The target was the ribonuclease P protein component from Gammaproteobacteria: MRPFAFPKTRRLLNAQQVQGVFDNVDCKQGGKYFTLLSRSSENAESRLGIIVAKRHVKTAVKRNAIKRRIRDTFRHAVGGDNSRQISFDVIVLAKASCAGLQKQDISAELNRQWLKLLKKREARSKP

The starting binder was this nanobody: QVQLVESGGGLVQPGRSLRLSCAASGYTDDIYREAWYRQAPGKQRELVASIFDDDLIYYADSVKGRFTISRDNGKNTVYLQMNSLKPEDTAVYYCNVGIGEYWGQGTQVTVSS

Modelled complex:
Amino acid sequence: MRPFAFPKTRRLLNAQQVQGVFDNVDCKQGGKYFTLLSRSSENAESRLGIIVAKRHVKTAVKRNAIKRRIRDTFRHAVGGDNSRQISFDVIVLAKASCAGLQKQDISAELNRQWLKLLKKREARSKP
Amino acid sequence: QVQLVESGGGLVQPGRSLRLSCAASGYTDDIYREAWYRQAPGKQRELVASIFDDDLIYYADSVKGRFTISRDNGKNTVYLQMNSLKPEDTAVYYCNVGIGEYWGQGTQVTVSS
């Protein structure tokens, strides 16, 4: 169907996997609204973890909306294994400032951050 | 930018409990994760527990079921409840916050009969 599907192989599924990224960040990208922490991995596909803290975004509705945008933009910007030679794990941390953005502005900012992250990681993987 | 103060360490007998506290001050809006590490003499520092917001908590295998990490957002304080303490839990315990850049000074826990 789609290289943009979100199966378990594209997700960080537990605290141990998330903690592994925090311990081993090798490429960081961020701006006013989001921070992206990433590390190279040997998995077939890049994997996403999401942190939208309750103390930053107070309502579950807003947190879920932001999470959906993070997942959607990741699926499209960071394709499956056929789009990359070197996979990475990434955690997206949402800052409090993103709570005031409209959905299209959230997606635009995330796509900008994905592009910047991918460019940084491509530079790292070239000899 | 963030200052961390640990407390609650001490000398206790095996099987007893201790509760560690780590109070954060300064600019705390960028804290996404709080963690406890420990370092025993002659050993490398190891992660004990992490809390990433209320929904995701990590424990090292050696402490699962005995230790509980928790947070009081109103006091900017993270806790480590340590039950059923063993001699191998003896170490200096450090809190670590943010994306890993802020460390406390450490508090000694000694478990000995």

All structures and binding effects described here were predicted by computation, and none was measured. Residues are numbered sequentially along each chain, without an antibody numbering scheme.

The site combined a target helix bearing A15, Q16, V18, Q19, F22 and D23 with strands presenting K28, L37, I51, L93 and A94. Target K95 and A96 and a loop carrying R55 and H56 also took part. At the start, the binder's CDR2 lay mainly against the helix, CDR1 reached both helix and loop, and CDR3 met the strands.

## Trial 1: D53A

The CDR2 replacement D53A ranked better than the starting design. The aspartate had rested against target A53 without a charged partner, whereas the alanine only grazed target I51, A53 and R55. Binder Y32 also gained packing and a hydrogen bond with target A94, the latter to its backbone. Removing a carboxylate may have lowered the cost of shedding water here. This design became the template, the best so far and the basis for subsequent replacements.

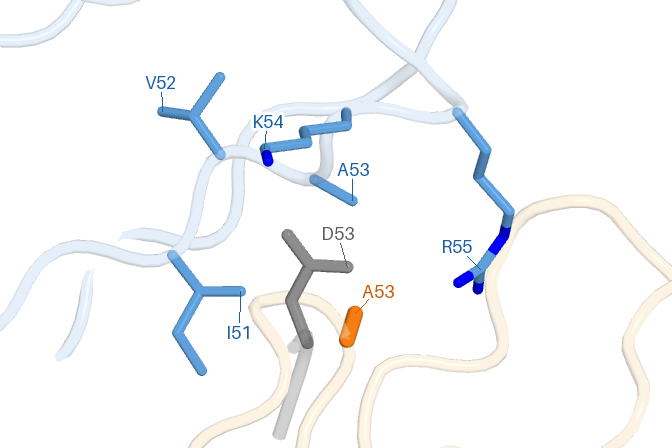
D53A near target I51, A53 and R55, with the old side chain gray, the new one orange and target residues blue. These views use one predicted model apiece and draw its polar contacts as dashes; the text follows the consensus of the predictions, so the two can differ.

## Trial 2: I99V

I99V, in CDR3, left predicted binding about the same. Isoleucine had leaned on target K28 and L37, and the shorter valine met target F22 instead. One nonpolar contact apparently substituted for another, and the template kept I99.

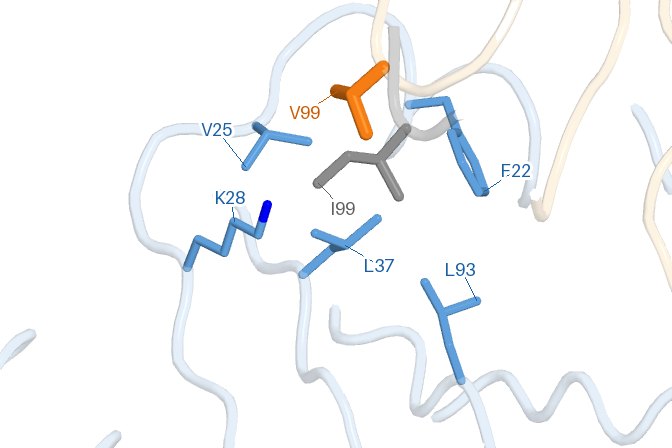
I99V with target F22, V25, K28, L37 and L93.

## Trial 3: D29S

With D29S in CDR1, the ranking hardly moved. Both residues hydrogen-bonded to target H56 through their backbone, which probably explains why the side chain mattered little. D29 stayed.

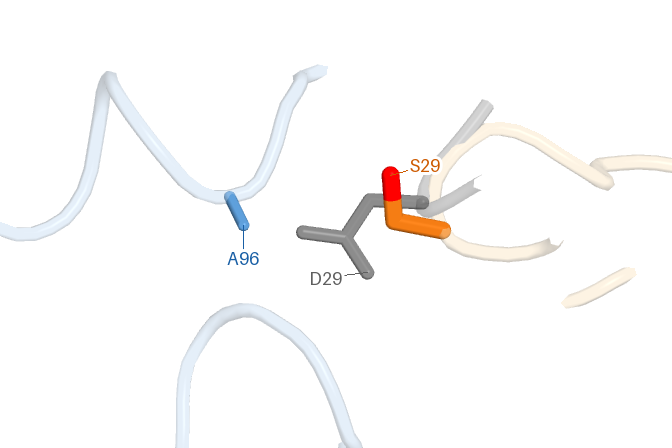
D29S with target A96.

## Trial 4: Y32F

Y32F, also in CDR1, was predicted to bind more tightly. Tyrosine had contacted target H56, L93 and A94 and hydrogen-bonded to the backbone of A94 and K95. Phenylalanine gave up those bonds but extended the packing to target I51 and K95.

Meanwhile, binder D30 gained contact with target H56 and a hydrogen bond to the target A96 backbone, and binder N73 bonded to target R55. Without its hydroxyl, the ring may have seated better in this partly hydrophobic patch, bringing other residues into reach. F32 joined the template.

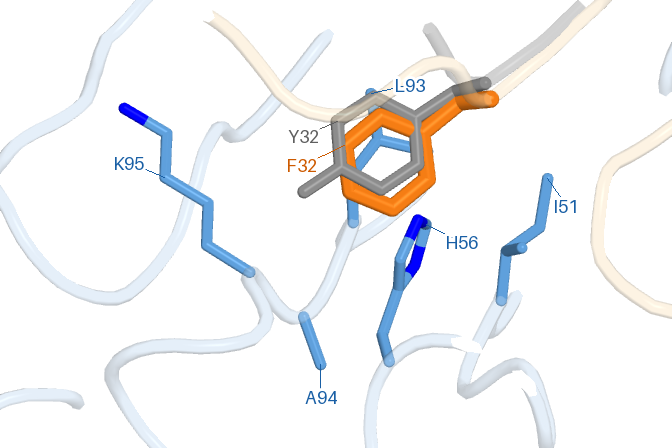
Y32F among target I51, H56, L93, A94 and K95.

## Trial 5: D30T

D30T produced a large predicted loss. Threonine still touched target H56 from CDR1, but the bond to the target A96 backbone disappeared, as did the contact of binder F32 with target I51. A short, beta-branched side chain may be unable to reproduce aspartate's bonding geometry. The template retained D30.

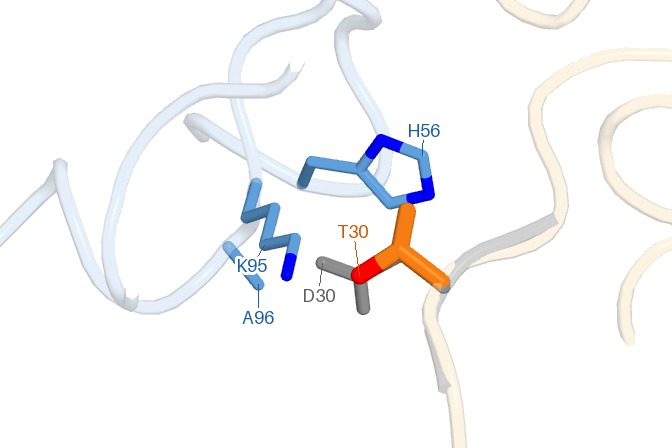
D30T beside target H56, K95 and A96.

## Trial 6: D30I/Y58H

The pair D30I/Y58H ranked far worse and was dropped. Isoleucine held neither of aspartate's contacts with target H56 and A96, and binder F32 again lost target I51. In CDR2, histidine covered target A15, Q16 and Q19 as tyrosine had. The contacts and the preceding trial point toward position 30, although a cost from Y58H cannot be excluded.

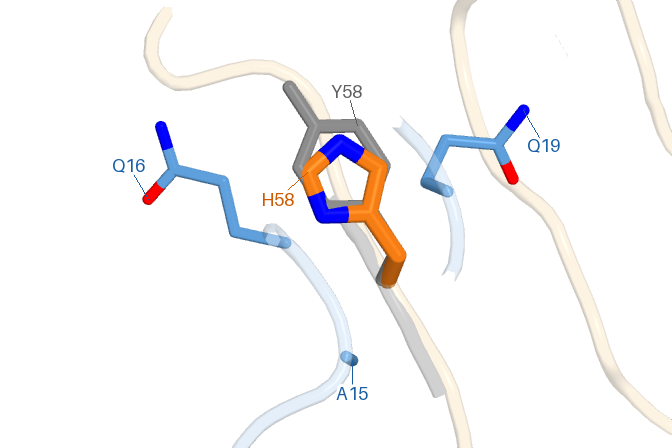
Y58H with target A15, Q16 and Q19.

## Trial 7: A53W/I99W

For A53W/I99W, predicted binding was far weaker, and the template stood. Binder A53 had lightly brushed target I51, A53, R55 and H56, while I99 had lain against target K28 and L37. The new complex could not be modelled reliably, so no contacts explain the result. Crowding by either tryptophan, or both, is plausible.

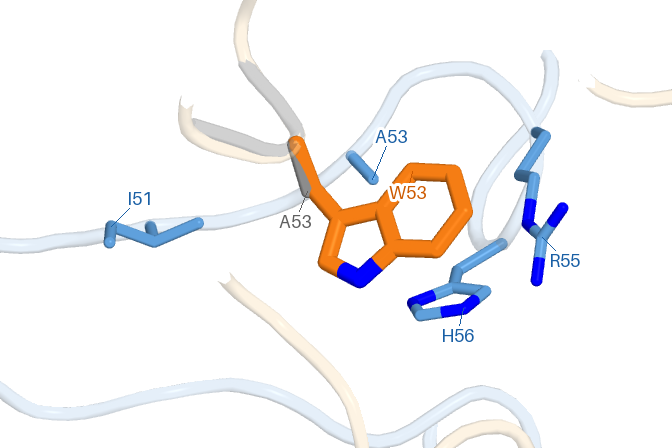
A53W with target I51, A53, R55 and H56.

## Trial 8: R33T

R33T, in CDR1, was predicted to bind much more weakly. Threonine preserved the contact with target F22 but lacked arginine's hydrogen bond to target Q19, presumably for want of reach. Binder D30 also came away from target H56, and a backbone bond from binder D29 to that histidine evidently did not compensate. R33 remained.

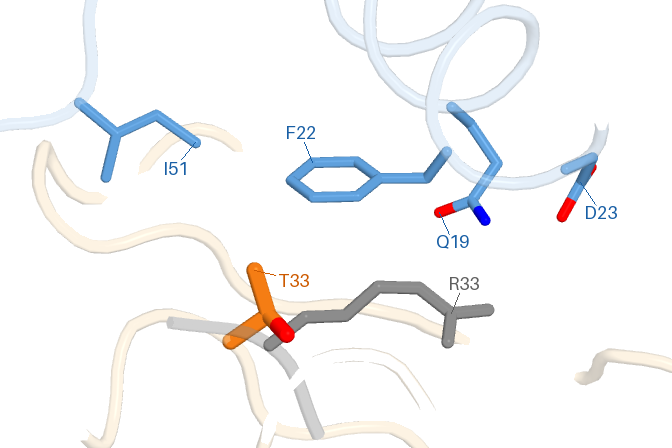
R33T near target Q19, F22, D23 and I51.

## Trial 9: I99V/G100K

Together, I99V/G100K gave a predicted gain, and both entered the template. Where isoleucine had contacted target K28 and L37, valine settled against the hydrophobic group of target F22, V25 and L37. Glycine had made no persistent contact, and lysine only skimmed target D23, but binder E101 formed a salt bridge with target K28.

Since I99V alone had been neutral on an earlier template, replacing the flexible glycine may have helped reposition CDR3. G100K was never tried alone, however, so the gain belongs to the pair.

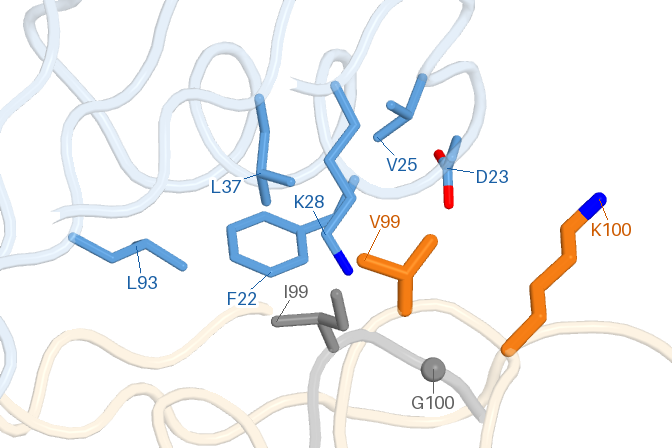
I99V/G100K with target F22, D23, V25, K28 and L37.

## Trial 10: D30G/R33K

D30G/R33K ranked worse than the updated template and was not kept. Glycine lost the contacts with target H56 and A96, while lysine stayed on target F22 without bonding to Q19. Binder F32 and N73 also lost their packing against target K95 and R55, respectively. Positive charge alone did not preserve arginine's interactions, though either replacement could have caused the decline.

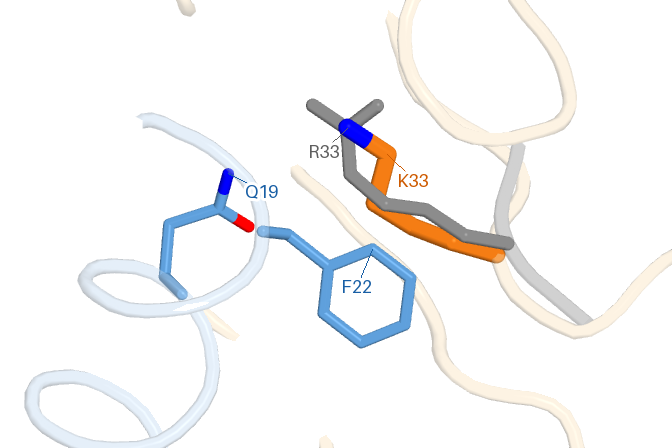
R33K beside target Q19 and F22.

## Trial 11: D30F/R33Y

Predicted binding was weaker with D30F/R33Y. Tyrosine retained both the hydrogen bond to target Q19 and the contact with F22, but phenylalanine found no lasting partner in place of target H56 and A96. Binder D29 gained a backbone bond to target H56, yet the salt bridge from binder E101 vanished, along with packing of binder V99 on target V25 and binder N73 on target R55. The two replacements' effects could not be separated, and neither was carried forward.

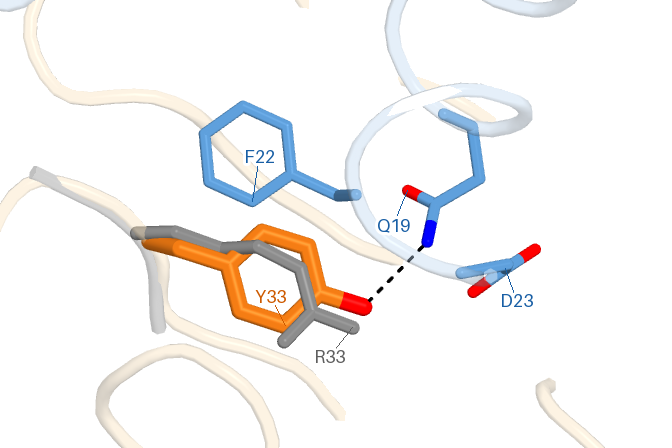
R33Y with target Q19, F22 and D23.

## Trial 12: D30N

D30N made little difference to the ranking, so the template kept aspartate. Asparagine shifted its packing from target H56 to K95 but maintained the hydrogen bond to the target A96 backbone. Every other variant at position 30 had lost that bond and ranked lower, albeit mostly in pairs. This suggests that shape and hydrogen bonding mattered more here than negative charge.

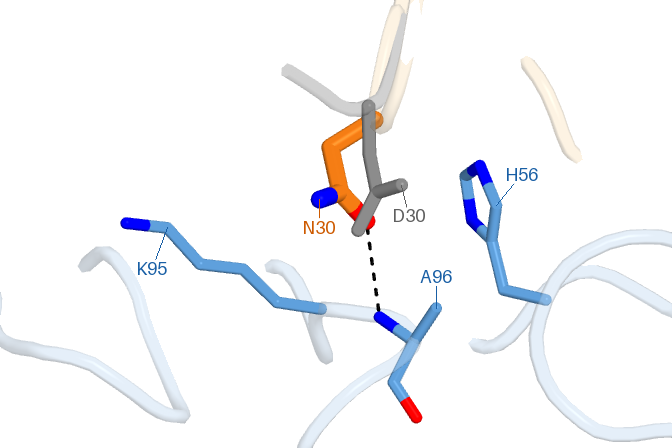
D30N near target H56, K95 and A96.

## Trial 13: D54K

The CDR2 charge reversal D54K brought a predicted loss. Aspartate had touched target I51, whereas lysine made no stable contact. Binder D30 also lost target H56 and A96, and binder N73 lost its hydrogen bond to target R55. Added positive charge near the target's basic loop may have displaced this side of the interface. D54 was retained.

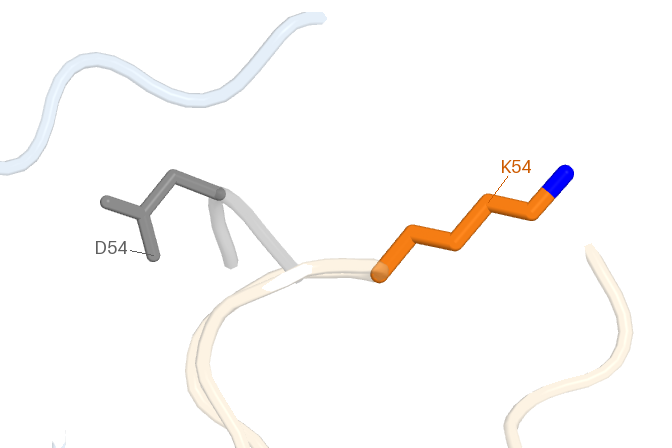
D54K, with the old binder superimposed on the new pose and no target residue near enough to draw.

## Trial 14: S50Y

S50Y, in CDR2, ranked far worse and was discarded. Serine had hydrogen-bonded to target Q19; tyrosine lay against that glutamine and bonded to the target A15 backbone instead. Binder R33 exchanged its bond to Q19 for a salt bridge with target D23, which binder K100 now also contacted, and binder Y58 lost its hold on Q19. The bulky ring probably disrupted an arrangement worth more than the new contacts.

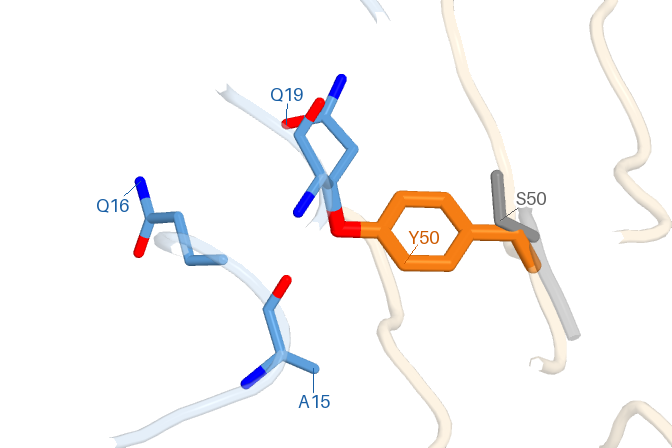
S50Y with target A15, Q16 and Q19.

## Trial 15: D29T

D29T was roughly neutral for predicted binding, leaving the template unchanged. By now the aspartate only brushed target K95, and threonine had no consistent partner. Binder D30 gained packing against target K95 while binder N73 lost it against target R55. As with serine, the side chain seemed peripheral.

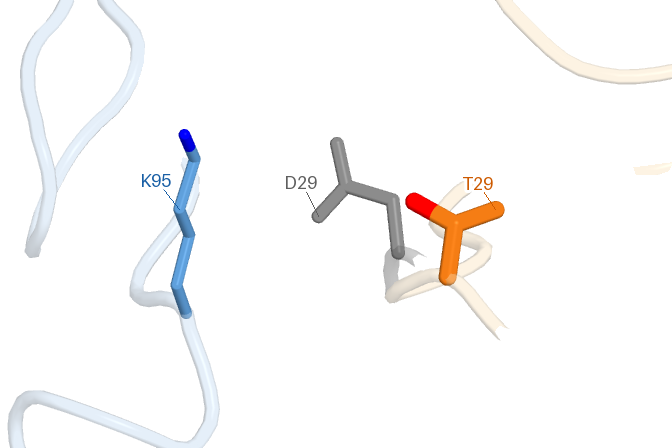
D29T with target K95.

## Trial 16: S50D

S50D was predicted to bind more weakly, and serine stayed. Aspartate touched target Q19, but the hydrogen bonds to it from binder positions 50 and 33 were both gone. Target D23 gained a salt bridge from binder R33, a hydrogen bond from binder Y37 and contact with binder K100. Two very different replacements at position 50 thus suggested that engaging D23 did not repay the loss of bonds to Q19.

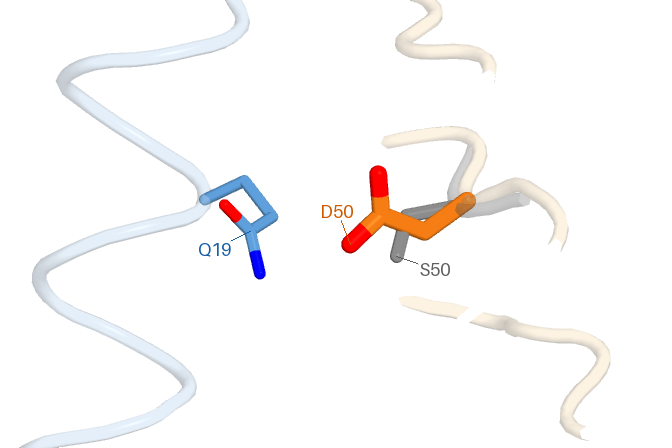
S50D beside target Q19.

## The final design and its lessons

The best design, from trial 9, carried Y32F/D53A/I99V/G100K: QVQLVESGGGLVQPGRSLRLSCAASGYTDDIFREAWYRQAPGKQRELVASIFADDLIYYADSVKGRFTISRDNGKNTVYLQMNSLKPEDTAVYYCNVGVKEYWGQGTQVTVSS

It ranked far better than the start, and its interface was predicted with confidence.

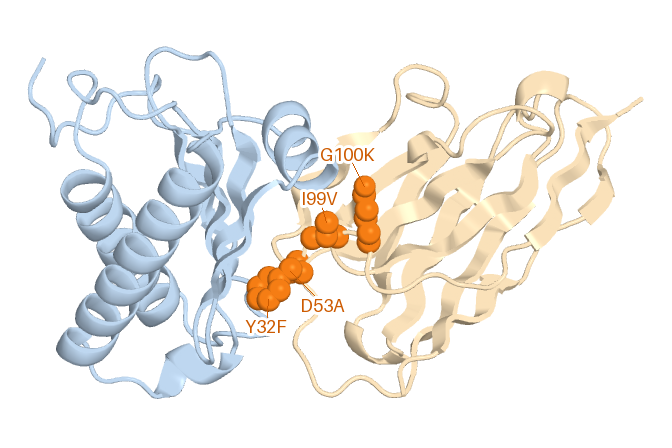
The final complex, with the target pale blue, the binder pale orange and the side chains of Y32F/D53A/I99V/G100K as orange spheres.

On the target helix, the predictions favored hydrogen bonds to Q19 from a small serine at binder position 50 and a long arginine at 33. Binder L47, F52, L56 and Y58 supplied the surrounding packing, although none was varied alone. Around target I51, H56 and L93, they favored phenylalanine over tyrosine at binder position 32, with aspartate or asparagine at 30 to bond to the target A96 backbone.

Near the target's basic loop, they preferred alanine to aspartate at binder position 53, and aspartate to lysine at 54. In CDR3, they favored V99 together with K100, with valine on the target's hydrophobic patch and binder E101 paired with target K28. Binder position 29 tolerated small polar residues.

The predictions argued against beta-branched residues at binder position 30, threonine at 33, bulk or negative charge at 50, and paired tryptophans at 53 and 99. New contacts elsewhere did not rescue any design that gave up its hydrogen bonds to target Q19 or A96.